# Substitutions in a minibinder against a putative pre-16S rRNA nuclease

The target was a putative pre-16S rRNA nuclease from Alphaproteobacteria, or possibly one domain of it. Its binding site combined strands, loops and helices, with hydrophobic side chains lying among charged ones.

Target sequence: MILPKDFINEINISQNLFGLDFGDKTIGLAISDKSKKIALPLFTILRKSVEKDIKKLENLINEYDIGGIVMGLPLNLDGNENKNTKKIRDFASKMEKLLNIKITFYDERFSTDVIFKDLKKNAISKKKISKNIDNFAAAYILQGFLDNLNVD

Starting binder, 92 residues: MSALEQAEAIKEEFLKKKDKLTDEEGLEYIDRLVDVLVKAPEKDKWKITVLIEQLIRPEDDQEYINELIVYLAKQVIKESAKEEERRKKEKQ

Every structure and binding effect described here was predicted by computation rather than measured. Each candidate was made from, and compared with, the incumbent, the best design up to that point.

## W46L

Binder Trp46, in helix 3, lay against target Asp113, Tyr140 and Gln143. With leucine there, the candidate ranked far worse. It could not be placed reliably on the target, suggesting that the smaller side chain could not replace the broad indole surface.

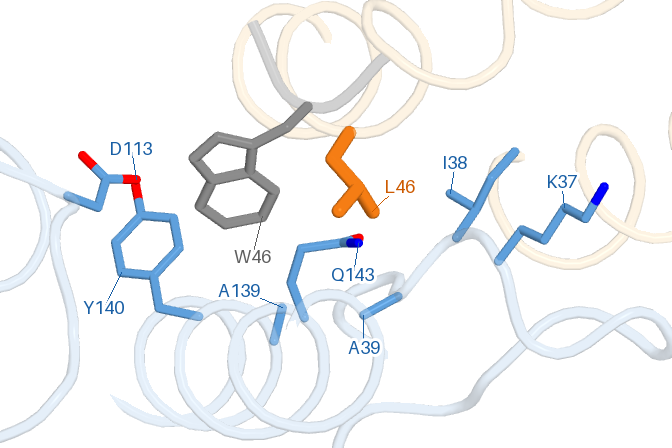
W46L laid onto the earlier pose, with the old side chain gray, the new one orange, and target residues, including Asp113, Tyr140 and Gln143, blue. The close-ups each come from a single predicted structure, whose polar contacts are dashed; the text goes by what most predictions agree on, which may be fewer bonds.

## Q62M

In binder helix 4, Gln62 touched target Lys131. Methionine was predicted to bind better, and this candidate became the incumbent. Met62 kept that contact, perhaps suiting the lysine's hydrocarbon stem better than an amide did. Elsewhere, binder Glu42 gained a hydrogen bond to target Ser35 and contact with Ile38, but approached the like-charged Asp33.

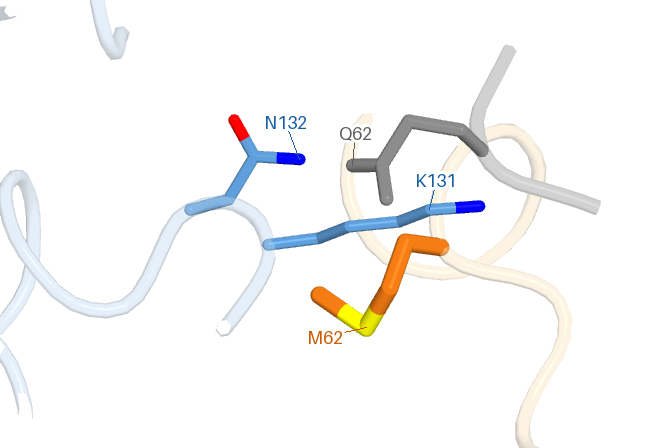
Q62M beside target Lys131 and Asn132.

## R57L

Arg57, in binder helix 3, had no steady partner on the target. Changing it to leucine was expected to hurt greatly. No dependable binding arrangement emerged, a result the arginine's contacts did not explain.

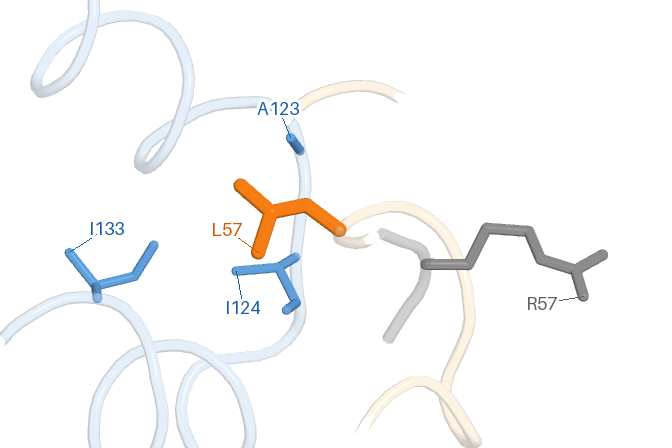
R57L with target Ala123, Ile124 and Ile133.

## E42D+I69V

This pair shortened two binder side chains. Glu42, in helix 3, met target Ser35, Lys37 and Ile38, while Ile69, in helix 4, touched target Pro41 and Phe136. The modelled interaction got weaker. In a shifted pose, Asp42 formed a salt bridge with Lys37 but lacked the Ser35 hydrogen bond, and Val69 kept both partners. Lost contacts elsewhere, including binder Trp46 with target Ala139, may have contributed, but neither substitution could be blamed alone.

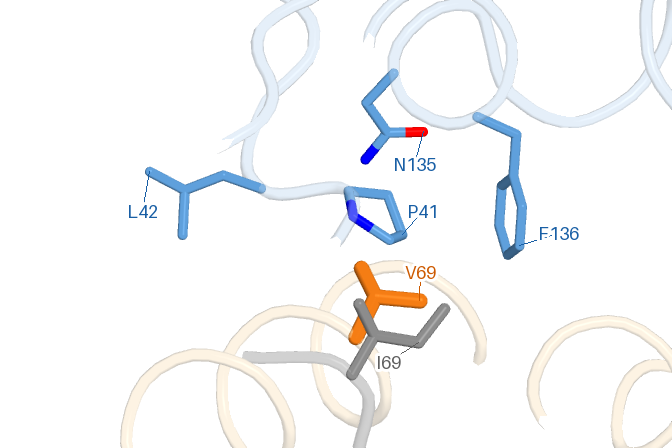
I69V with target Pro41, Leu42 and Phe136.

## E53G

Binder Glu53, in helix 3, rested against target Leu119 and Phe136. Glycine was computed to be highly unfavorable, leaving the binder's placement uncertain. Removing the side chain probably sacrificed packing and may have loosened the helix.

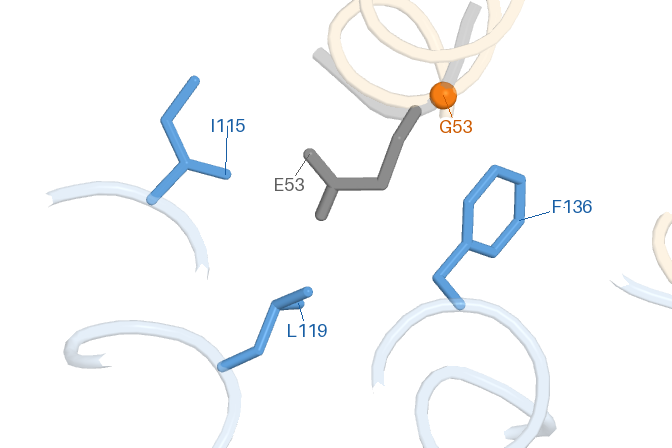
E53G laid onto the earlier pose, with target Ile115, Leu119 and Phe136.

## V76I

Val76, in binder helix 4, contacted target Leu40. The isoleucine candidate ranked far worse and yielded no reliable complex. The added bulk may have been too much for a closely fitted position.

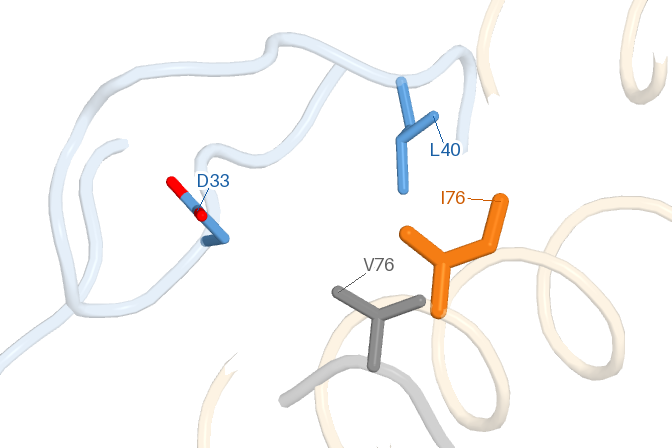
V76I with target Asp33 and Leu40.

## S80Q

Further along helix 4, binder Ser80 touched target Asp33 and Lys34 and hydrogen-bonded to the backbone of Lys34 and Ser35. Glutamine was predicted to bind much worse. No convincing pose remained, possibly because the longer side chain could not fit so near the target loop.

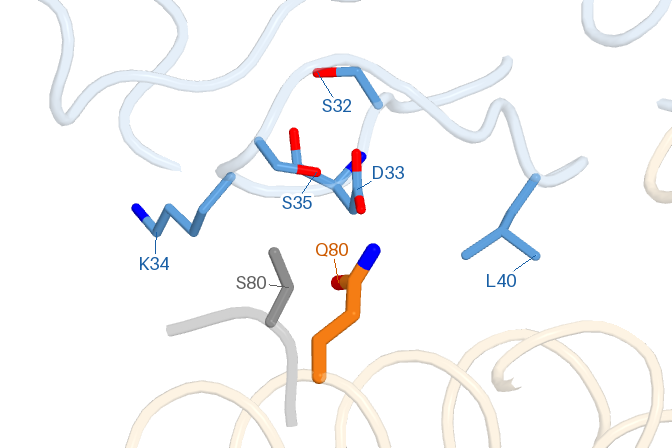
S80Q laid onto the earlier pose, with target Asp33, Lys34 and Ser35.

## E42Q+R57L

Binder Glu42 still touched target Ser35, Lys37 and Ile38 and sat near Asp33, while binder Arg57 lacked a steady contact. With glutamine and leucine in their respective places, the modelled interaction got stronger, and both joined Q62M in the incumbent.

The pose shifted. Gln42 hydrogen-bonded to target Asp147 and the Lys37 backbone and touched Asn150, while Leu57 met target Asn132 and Phe136. Because R57L alone had ranked far worse, its effect depended on position 42. A neutral amide plausibly relieved charge repulsion and allowed a pose in which the leucine could pack. E42Q was never tried without it.

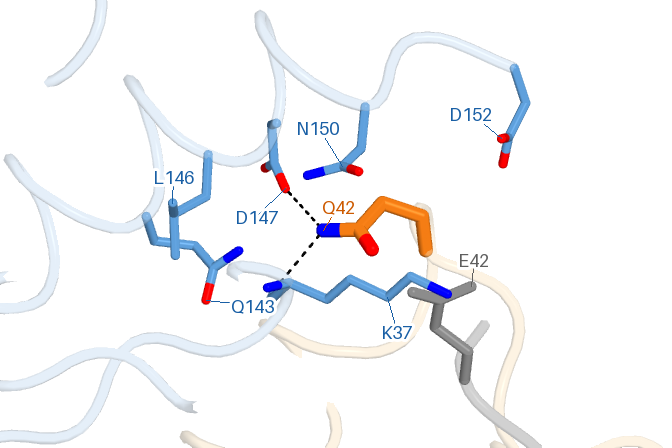
E42Q, with the old binder laid onto the new pose, near target Lys37, Asp147 and Asn150.

## E53L

Binder Glu53 now lay against target Pro41 and Phe136. Leucine was expected to help and was carried forward. It kept both partners, while binder Ile65 gained contact with target Lys128 and binder Leu57 lost target Asn132. Together with the glycine result, this suggested that the nonpolar patch needed a side chain to cover it, preferably an uncharged one.

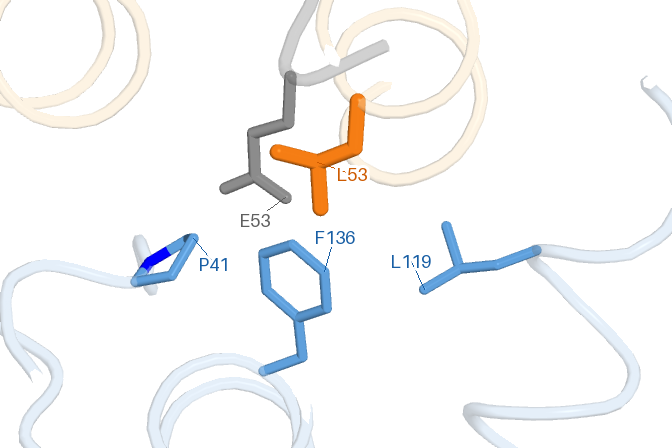
E53L with target Pro41, Leu119 and Phe136.

## K16E

Lys16, in binder helix 1, made no lasting contact with the target. Reversing its charge left the ranking about the same, and the incumbent stayed. Glutamate found no partner either, as suited a position outside the interface.

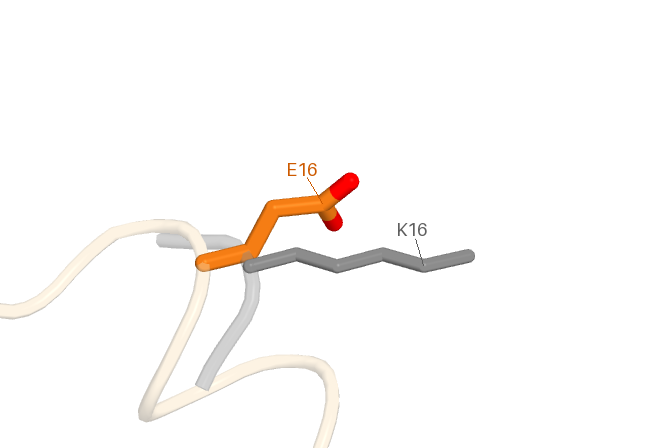
K16E, with no target residue near enough to draw.

## K45Y

Binder Lys45, in helix 3, leaned on target Lys37 and Ile38. Tyrosine was computed to be roughly neutral and was not kept. It preserved both contacts, so its ring apparently could stand in for the lysine stem. Binder Gln42 exchanged its hydrogen bond to the target backbone at Lys37 for one at Asp147.

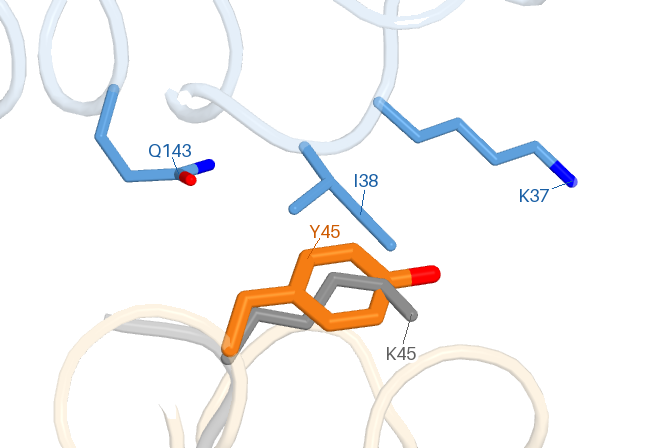
K45Y with target Lys37, Ile38 and Gln143.

## E84H

Glu84, in binder helix 4, only grazed target Ser35 and Lys37. Histidine was predicted to bind about equally well, leaving the incumbent in place. His84 brushed Ser35, and binder Ser80 lost its hydrogen bond to that residue. Position 84 seemed too peripheral to matter much.

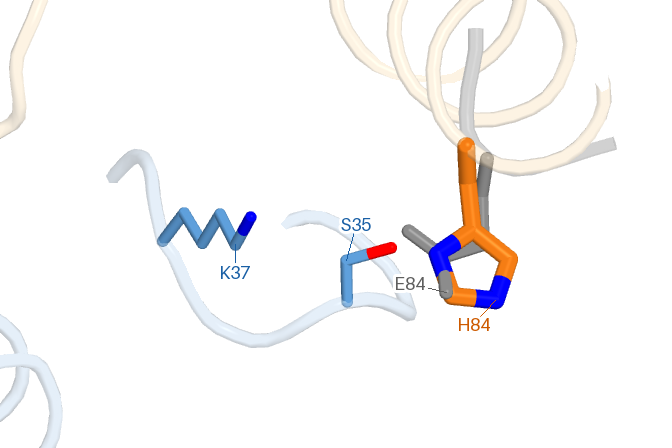
E84H with target Ser35 and Lys37.

## D60K

Binder Asp60, in the loop between helices 3 and 4, made glancing contact with target Lys128. Lysine there ranked far worse. It had no steady partner, and binder Val50 lost contact with target Asp118. Repulsion from Lys128 or an altered loop shape was possible, but the contacts did not account for so large an effect.

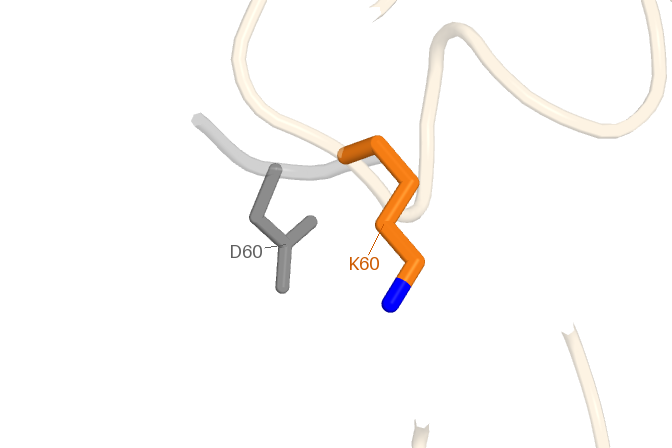
D60K, with the old binder laid onto the new pose and no target residue near enough to draw.

## K45E

Binder Lys45, still against target Lys37 and Ile38, was changed to glutamate. The modelled interaction got much weaker. Glu45 retained only the Ile38 packing and brought a negative charge near target Asp147. Binder Gln42 rearranged as it had with the tolerated tyrosine, so repulsion and the lost packing at position 45 were likelier causes.

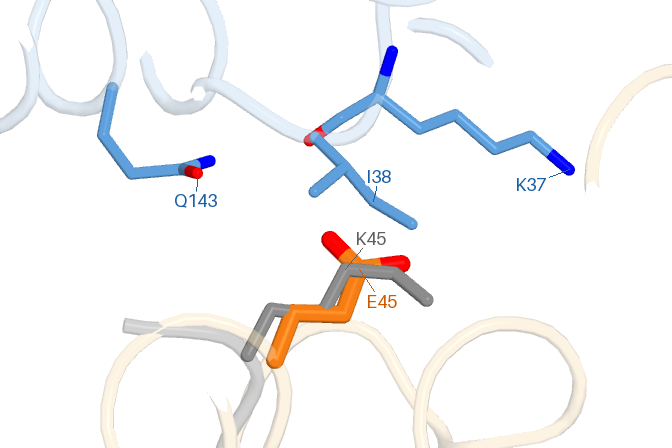
K45E with target Lys37, Ile38 and Gln143.

## E59R+V76L

Binder Glu59, in the loop, made a backbone hydrogen bond to target Lys128, and binder Val76 touched target Ile38 and Leu40. Substituting arginine and leucine, respectively, was computed to be strongly unfavorable. Arg59 kept its bond and Leu76 added target Asp33, but binder Leu57 and Pro58 lost their backbone bonds to Lys128, and Leu57 left target Leu119. Crowding at 76 or positive charge in the loop would each have fitted earlier results, but the two could not be separated.

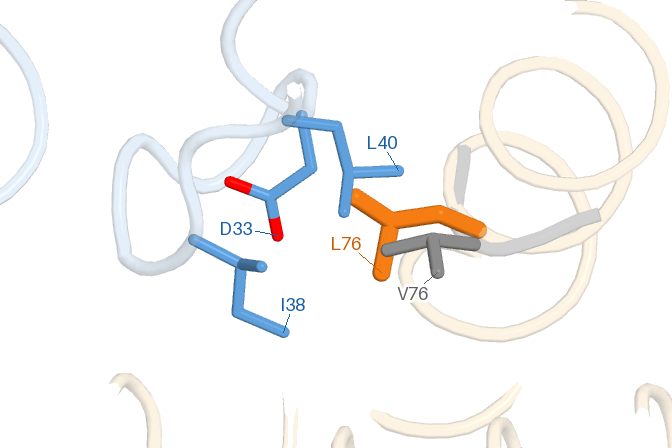
V76L with target Asp33, Ile38 and Leu40.

## E42Q+E53L+R57L+Q62M

The last incumbent was the best design overall. It ranked far better than the start, and its interface was predicted with confidence.

Final sequence: MSALEQAEAIKEEFLKKKDKLTDEEGLEYIDRLVDVLVKAPQKDKWKITVLILQLILPEDDMEYINELIVYLAKQVIKESAKEEERRKKEKQ

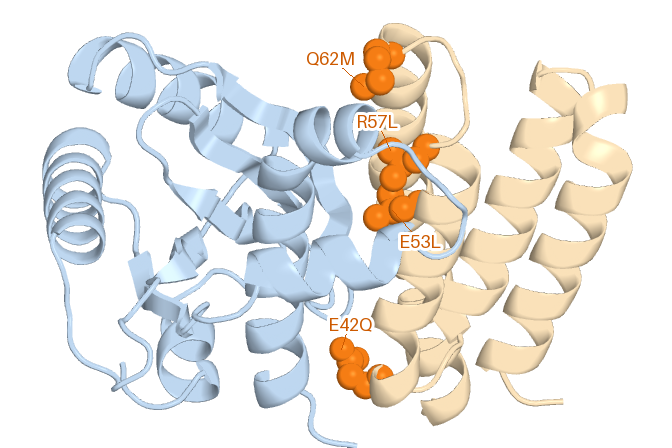
The final complex, with the target pale blue, the binder pale orange, and side chains that differ from the start as orange spheres.

## What the predictions favored

The modelled interface rested on binder helices 3 and 4 and their connecting loop, whose backbone hydrogen-bonded to target Lys128. The predictions favored a large aromatic at binder position 46 against target Ile115, Ala139, Tyr140 and Gln143, leucine at 53 against target Pro41 and Phe136, and methionine at 62 along target Lys128 and Lys131. They also favored neutral Gln42 paired with hydrophobic Leu57, which finally lay against target Leu119, Ile124 and Phe136. Compact side chains were preferred at binder Val76, beside target Leu40, and at binder Ser80, beside the target's Asp33 loop.

On the binder, position 45 accepted lysine or tyrosine, and positions 16 and 84 tolerated the substitutions tried. The predictions argued against shrinking 46, placing glycine at 53, enlarging 76 or 80, putting negative charge at 45 or positive charge at 60, and introducing Leu57 while Glu42 remained.